Side-chain requirements for a minibinder against a bacterial YbjN domain-containing protein

An isoleucine on a strand of the target, a bacterial YbjN domain-containing protein, offers a partner both a backbone for hydrogen bonding and a branched hydrocarbon side chain for packing. A 76-residue minibinder directed at this site is varied here one step at a time. All structures and outcomes come from computational prediction, and no affinity has been measured.

Target sequence: MKIGHLVQIAADLEEAGLIWQPEIGDEVSEKSQPVRVSILVDPQGMTPSELRTTFLWLPTVEQLINQLEARQAILFHAGLELSEKEYCYRTVIRASVGEFEASAQTLRCALALSMRDFLLAKNYAVN

Starting binder sequence: EIREGTLRALRSDYIVIVDEDGEEHVFRYGSPNYRVFVVREDDDYVAHIRYLDEDGDEIVREEAFRFPAEDVAALQ

Predicted starting complex, target first:
């Protein structure tokens, strides 16, 4: 199941500084039970801060691209490639702070990994 | 006890699920009478509707609807 890998990468994204703006329909993992993935519905009056404390955002490919655009970074490459007799997805993010390449079994995970490395590099450049 | 269905709509204030008899079920968020939870199970989602007592303290009844996870992507 690919979702467990995505949950770990999403945790890395949050730690790297990706800030979730909660919206109904977002896919999330429960922080108290990370294997439990759900769709954000019926938030019961929880504030965005309370939602971020309770759930881990699992961004989609489109949501990740929007995050890149917001940071003036470019998805330079995304494609299915043959690597050592296995197919995988490879992504390359290009930004002023560098290029960030990653590979994974799904496009979502590959892009999320590239995004993580981009965010980490951006954090280091600010300091 | 989990009914089979498809996801027809996922809006900011409600969800619409169609069961295998073709009946539409509309559940609004923020209801004083029930809570909606949509949890992933393998390649499906299961919407759990947990009905509350008059005081909002206890779950007195539950419904559940399964729909393919791909239905969410198709709507977005």
């Amino acid at each position: 199941m690919k979702i467990g890998h995505l949950v770990q990468i999403a945790a890395d994204l949050e730690e790297a500084g990706l800030i979730w703006q909660p919206e109904i329909g977002d896919e999330v993992s429960e922080k108290s039970q990370p294997v439990r993935v759900s769709i954000l519905v019926d938030p019961q009056g929880m504030t965005p801060s309370e939602l971020r404390t309770t759930f881990l955002w699992l961004p989609t490919v489109e949501q990740l691209i929007n995050q890149l655009e917001a940071r003036q970074a470019i998805l330079f490459h995304a494609g299915l490639e043959l690597s050592e007799k296995e197919y995988c997805y490879r992504t390359v993010i290009r930004a002023s702070v560098g290029e960030f390449e990653a590979s994974a079994q799904t496009l979502r995970c590959a892009l999320a990994l590239s995004m993580r490395d981009f965010l980490l590099a951006k954090n280091y450049a600010v300091n | 006890e989990i009914r089979e269905g498809t996801l027809r709509a996922l809006r900011s204030d409600y969800i619409v699920i169609v069961d295998e008899d073709g009946e539409e079920h509309v559940f609004r968020y923020g209801s004083p009478n029930y809570r909606v939870f949509v949890v992933r199970e393998d390649d499906d989602y299961v919407a759990h509707i947990r009905y509350l007592d008059e005081d909002g303290d206890e779950i007195v009844r539950e419904e559940a609807f399964r729909f393919p996870a791909e239905d969410v992507a198709a709507l977005q």

Target residues are always labelled as such, and all others belong to the binder. The isoleucine is target Ile39. In the starting design, the binder's fourth strand pairs with the target through backbone hydrogen bonds, Val38 with target Ile39 and Arg40 with target Val37. On one side, Arg40 and Tyr45 engage target Glu27. On the other, Tyr29 and Val36 rest against target Val41, near hydrogen bonds to target Asp42 and Gln44.

1. Alanine in place of Val38, with asparagine in place of Val39, is predicted to weaken binding. Ala38 keeps the backbone pairing and still meets target Ile39 and Val41, while position 39 remains marginal, but Val72 loses contact with target Ile39. Both new residues suit a strand less well than valine, which may matter, although their effects are not separated here. The starting design is retained.

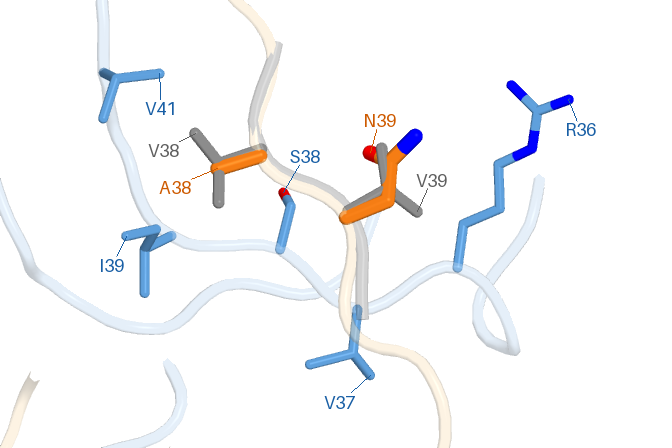
Alanine in place of Val38 and asparagine in place of Val39 near target Val37, Ile39 and Val41, with old side chains gray, new ones orange and target residues blue. In every panel, a dashed line is a polar contact in that particular model; some don't hold up in repeat predictions, and the text doesn't count them.

2. The variant with leucine in place of Arg35 and lysine in place of Gln76 is expected to be a much weaker binder. Leu35 gives up the arginine's hydrogen bond and packing with target Gln44, and Tyr29, Gly30 and Val36 all lose interactions with target Asp42. Lys76 gains a hydrogen bond to the backbone of target Gly25, which Leu10 also now touches, but these additions apparently cannot offset the loosened flank.

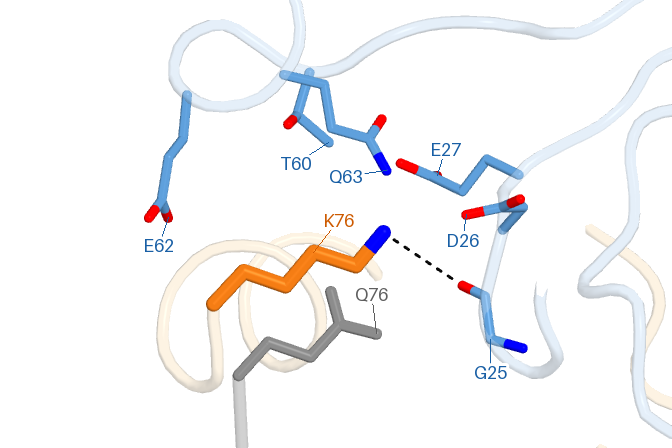
Lysine in place of Gln76, beside target Gly25, Asp26 and Glu27.

3. Isoleucine in place of Val39 is predicted to stabilize the complex. Either residue only grazes target Arg36, Val37 and Ser38, so the contacts do not explain the gain. Isoleucine does preserve the β-branched shape that suits a strand, and this variant becomes the best design so far.

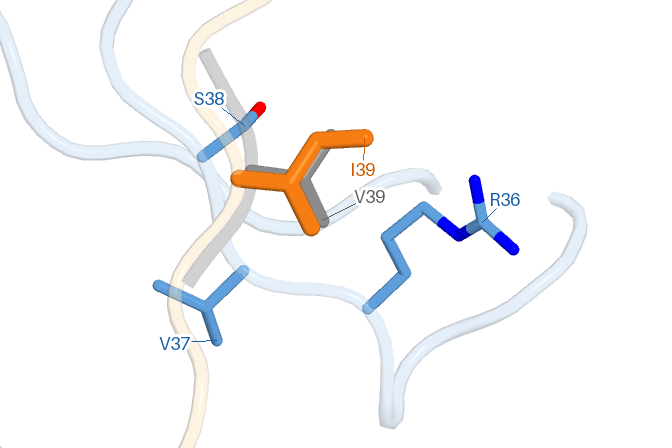
Isoleucine in place of Val39, alongside target Arg36, Val37 and Ser38.

4. Glutamate in place of Val38 is computed to be highly unfavorable. The valine lies against target Ile39 and Val41, whereas the variant cannot be placed reliably on the target. A likely reason is the cost of stripping water from a carboxylate and setting it against two hydrophobic side chains.

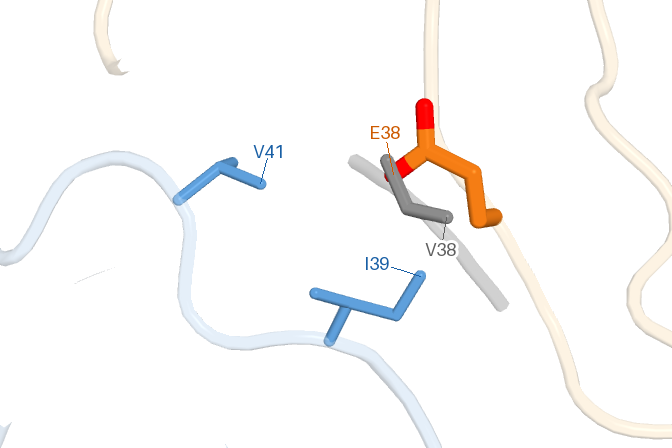
Glutamate in place of Val38, with target Ile39 and Val41.

5. Histidine in place of Val36 is expected to hurt considerably. This fourth-strand position still touches target Val41, but its backbone hydrogen bond to target Asp42 disappears, as does the contact of Tyr29 with that aspartate. Arg40, Tyr45 and Val72 pick up contacts at the other end of the site, suggesting that the larger, polar ring shifts how the binder sits.

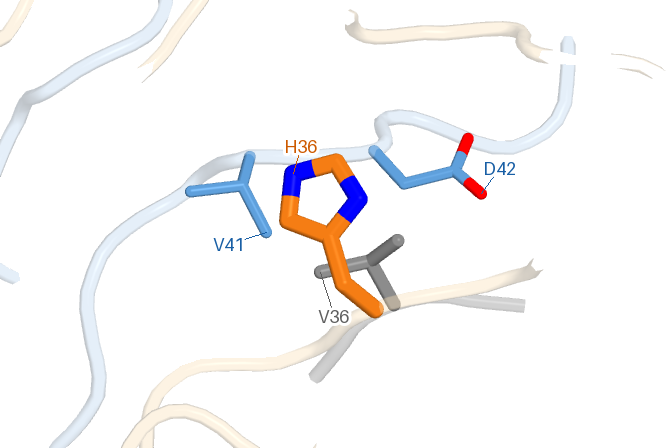
Histidine in place of Val36, next to target Val41 and Asp42.

6. With asparagine in place of Tyr45, binding is predicted to weaken sharply. From the fifth strand, the tyrosine hydrogen-bonds to target Glu27 and covers target Ser38 and Ile39, while asparagine scarcely reaches the isoleucine. Contact with target Ile24 also passes from Tyr29 to Leu10. A short amide evidently cannot replace the reach and surface of the ring.

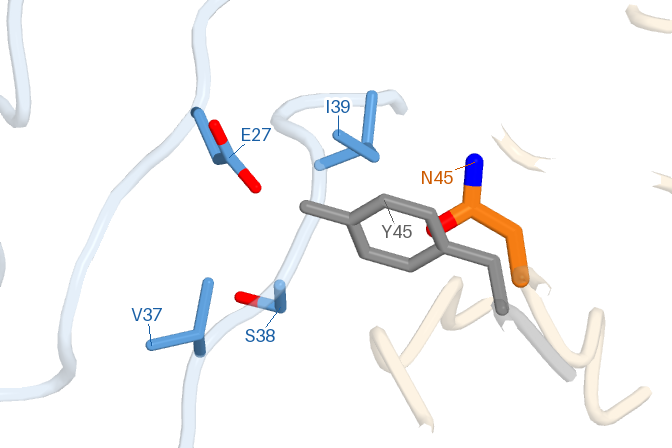
Asparagine in place of Tyr45, facing target Glu27, Ser38 and Ile39.

7. Glycine in place of Tyr14, together with arginine in place of Tyr45, is predicted to destabilize the complex severely. No dependable binding arrangement emerges. Arginine could in principle pair with target Glu27, but it sacrifices the aromatic ring. Tyr14 has no persistent target contact, yet glycine there could loosen the binder's second strand, so either mutation may be responsible.

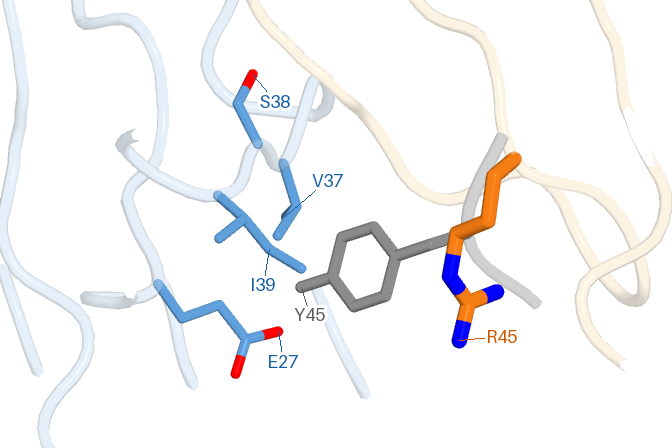
Arginine in place of Tyr45, with target Glu27, Ser38 and Ile39.

8. A far weaker binder is expected with phenylalanine in place of Leu10. In the best design so far, this first-strand leucine touches target Ile39, but after the mutation the binder's position is uncertain. Both residues are hydrophobic, so the difficulty probably lies in accommodating a larger, rigid ring.

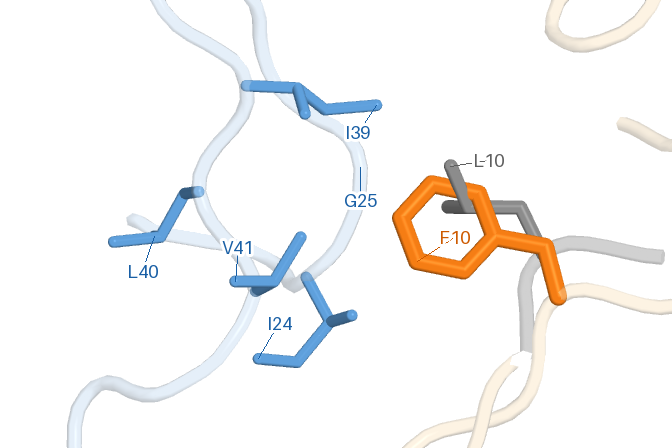
Phenylalanine in place of Leu10, near target Ile24, Ile39 and Val41.

9. Glutamate in place of Val72 is predicted to weaken binding greatly. The valine reaches target Ile39 from the binder's helix, and the variant has no well-defined docking geometry. The added negative charge would lie beside a hydrophobic side chain and near target Glu27, plausibly incurring both desolvation and repulsion.

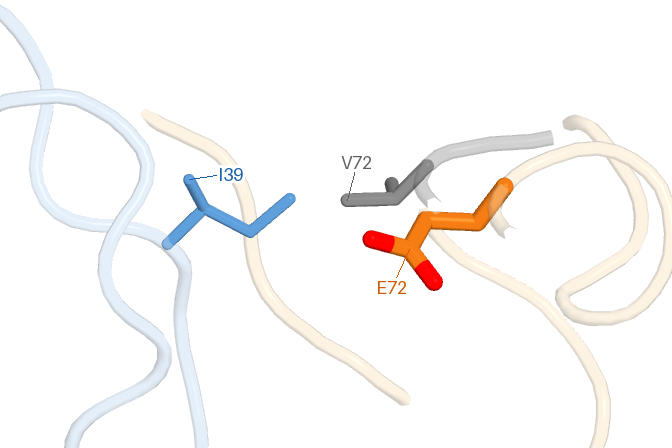
Glutamate in place of Val72 near target Ile39, with the variant overlaid on the earlier design's pose.

10. Lysine in place of Ser12 and alanine in place of Leu75 are together expected to help. Loop position 12 only brushes target Ile24 before and after, and helix position 75 makes no lasting target contact. Leu10 gains packing against target Ile24, so the benefit may be indirect, and it cannot be assigned to either mutation. Both join Ile39 in the best design so far.

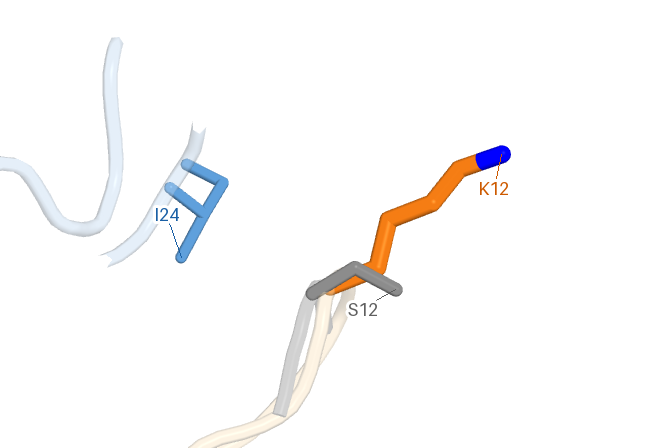
Lysine in place of Ser12, beside target Ile24.

11. Threonine in place of Ile59 is computed to be roughly neutral. Neither residue engages the target from this loop. Elsewhere, Arg40 gains contact with target Ile3, while Leu10 leaves target Ile24, Val36 stops packing against target Asp42, and Arg35 loses its hydrogen bond to target Gln44. These peripheral exchanges seem to cost little overall, and the mutation is not carried forward.

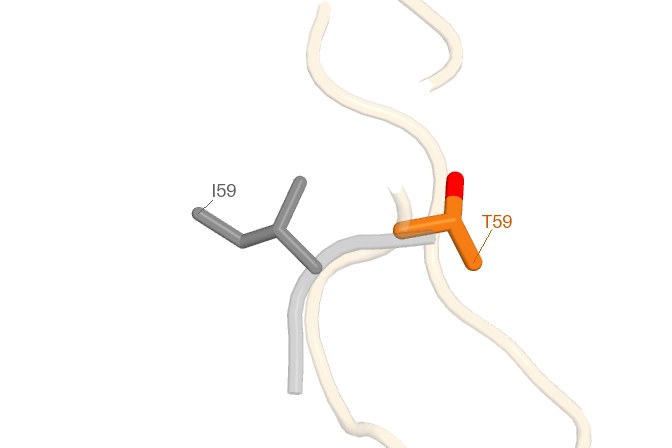
Threonine in place of Ile59, with no target residue close enough to be drawn.

12. Combining isoleucine in place of Lys12 with leucine in place of Val38 is computed to be strongly unfavorable. The variant finds no reliable placement. Leucine is longer than valine and branches farther from the backbone, so it may fit poorly against target Ile39 and Val41. The mutation at the peripheral position 12 could also contribute.

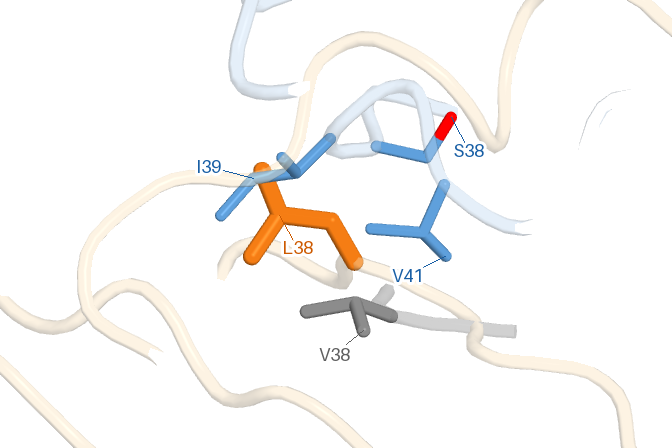
Leucine in place of Val38 near target Ser38, Ile39 and Val41, with the variant superimposed on the earlier design's pose.

13. Arginine in place of both Tyr29 and Tyr34 is predicted to destabilize the complex substantially. Tyr29 spreads from its loop across target Ile24, Val41 and Asp42, whereas Arg29 merely skims the valine. Position 34 loses its faint contact with target Asp42, and the hydrogen bonds from Gly30 and Arg35 vanish. Neither arginine forms a salt bridge with the aspartate, so the lost aromatic packing appears to go uncompensated.

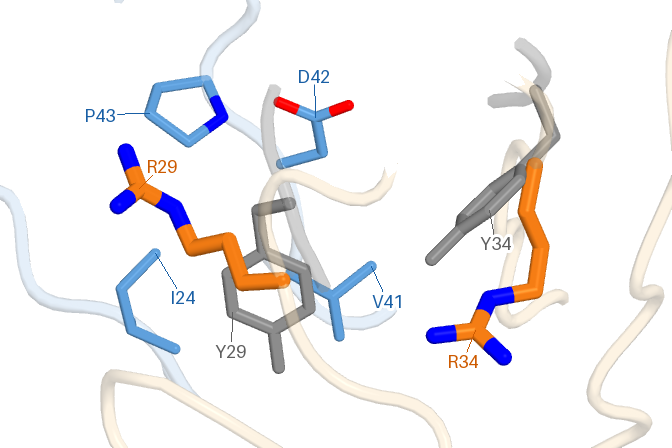
Arginine in place of Tyr29 and Tyr34, near target Ile24, Val41 and Asp42.

14. The variant carrying alanine in place of both Tyr29 and Arg40 is expected to be a far weaker binder. Its position on the target is unresolved. Truncation removes the ring that covers target Ile24 and Val41, along with the side chain that forms a salt bridge with target Glu27. This presumably weakens both ends of the interface, in unknown proportions.

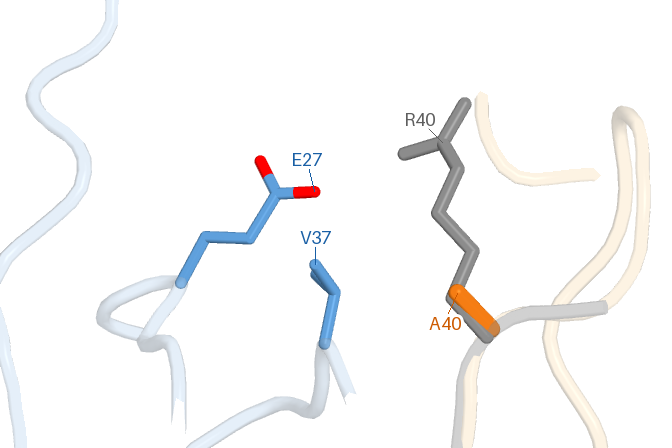
Alanine in place of Arg40, with target Glu27 and Val37.

15. Alanine in place of Val38, now alone, is expected to hurt. Backbone pairing and packing with target Ile39 survive, but the methyl group no longer reaches target Val41. Arg35 releases target Gln44 and Val36 loses its hydrogen bond to target Asp42, although Arg40 and Phe67 gain contacts. Valine seems to fill this space better, which may also account for part of the loss in the first variant.

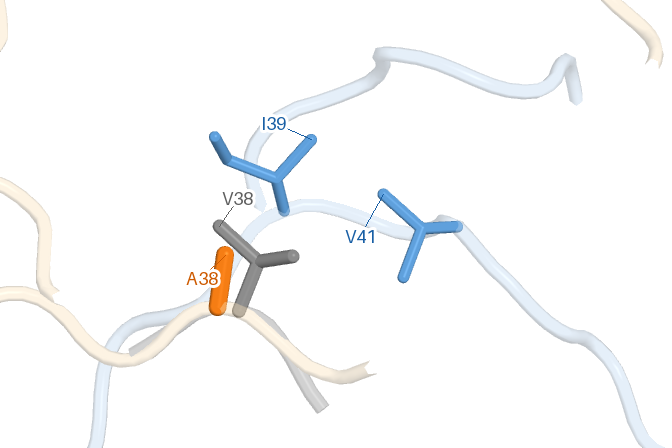
Alanine in place of Val38, opposite target Ile39 and Val41.

16. Tyrosine in place of Arg40, with leucine in place of Val72, is predicted to strengthen binding. Tyr40 gives up the salt bridge to target Glu27, keeps the backbone pairing and packing with target Val37, and adds contact with target Ile3. Leu72 reaches target Glu27 as well as target Ile39. Broader packing appears to outweigh the lost salt bridge and the lost hydrogen bonds of Gly30 and Arg35, though neither mutation is tested alone. Both are kept.

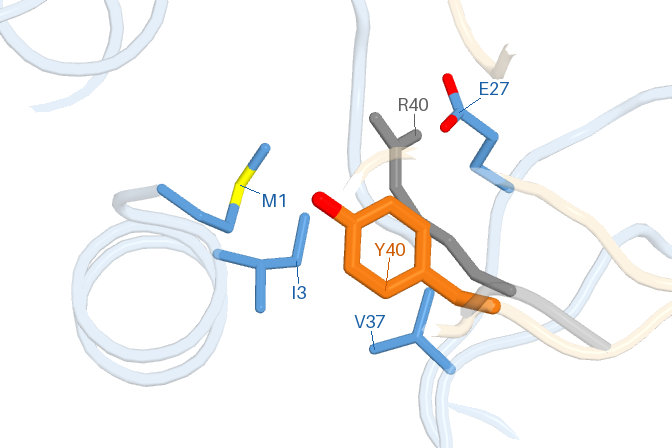
Tyrosine in place of Arg40, among target Met1, Ile3, Glu27 and Val37.

17. Phenylalanine in place of Arg11, with glutamine in place of Tyr29, is computed to be very unfavorable. The binder adopts a different pose. Gln29 meets target Gly45 instead of target Ile24, Val41 and Asp42, while position 11, formerly just touching target Ile24, makes a backbone hydrogen bond to target Gln44. Losing the tyrosine may release this flank, but an effect of Phe11 cannot be excluded.

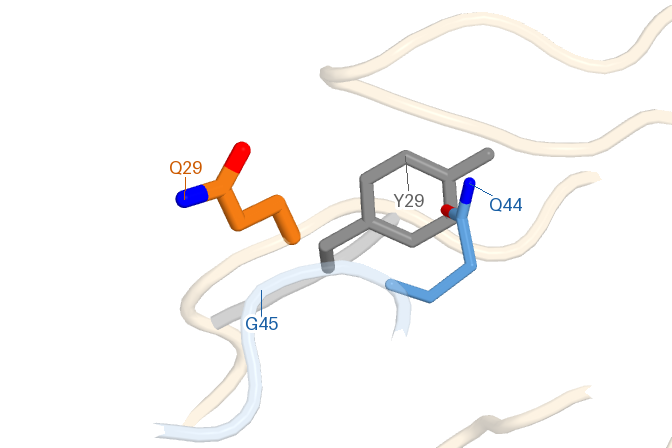
Glutamine in place of Tyr29 near target Gln44 and Gly45, with the old binder overlaid on the new pose.

The best design overall is variant 16, which carries Lys12, Ile39, Tyr40, Leu72 and Ala75. Its interface is modelled with confidence, and it is expected to be a much stronger binder than the starting design.

Final binder sequence: EIREGTLRALRKDYIVIVDEDGEEHVFRYGSPNYRVFVIYEDDDYVAHIRYLDEDGDEIVREEAFRFPAEDLAAAQ

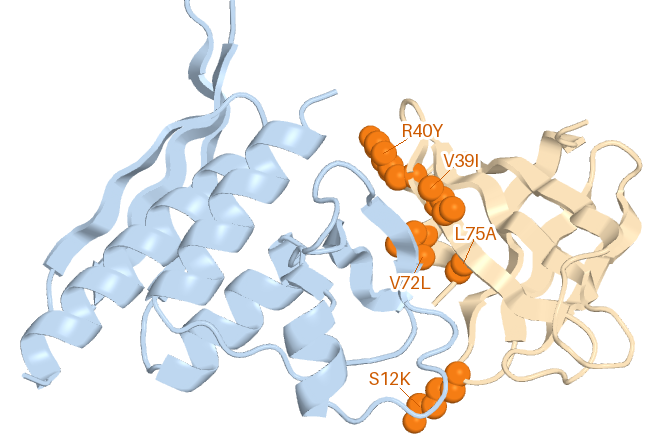
The final complex, with the target pale blue, the binder pale orange and the side chains that differ from the start as orange spheres.

The predictions favor a binder that pairs its fourth strand with the backbone of target Val37 and Ile39, then surrounds that isoleucine with uncharged side chains at positions 10, 38, 45 and 72. Of the residues tried, valine best suits position 38, leucine position 10, and tyrosine position 45, where it combines packing with a hydrogen bond to target Glu27. Tyr40 and Leu72 are favored as a pair, extending coverage to target Ile3 and Glu27. On the other flank, Val36 and Tyr29 cover target Val41, with the tyrosine also reaching target Ile24 and Asp42. Every variant lacking Tyr29 fares much worse, although each carries a second mutation. At the margins, binder Ile39 and the pairing of Lys12 with Ala75 are favored despite little direct contact.

The predictions disfavor glutamate at positions 38 and 72, shortened side chains at 38 and 45, and bulky rings at 10 and 36. The salt bridge to target Glu27 and the hydrogen bonds to target Asp42 and Gln44 appear dispensable, provided that the strand pairing and the close hydrophobic packing around it are preserved.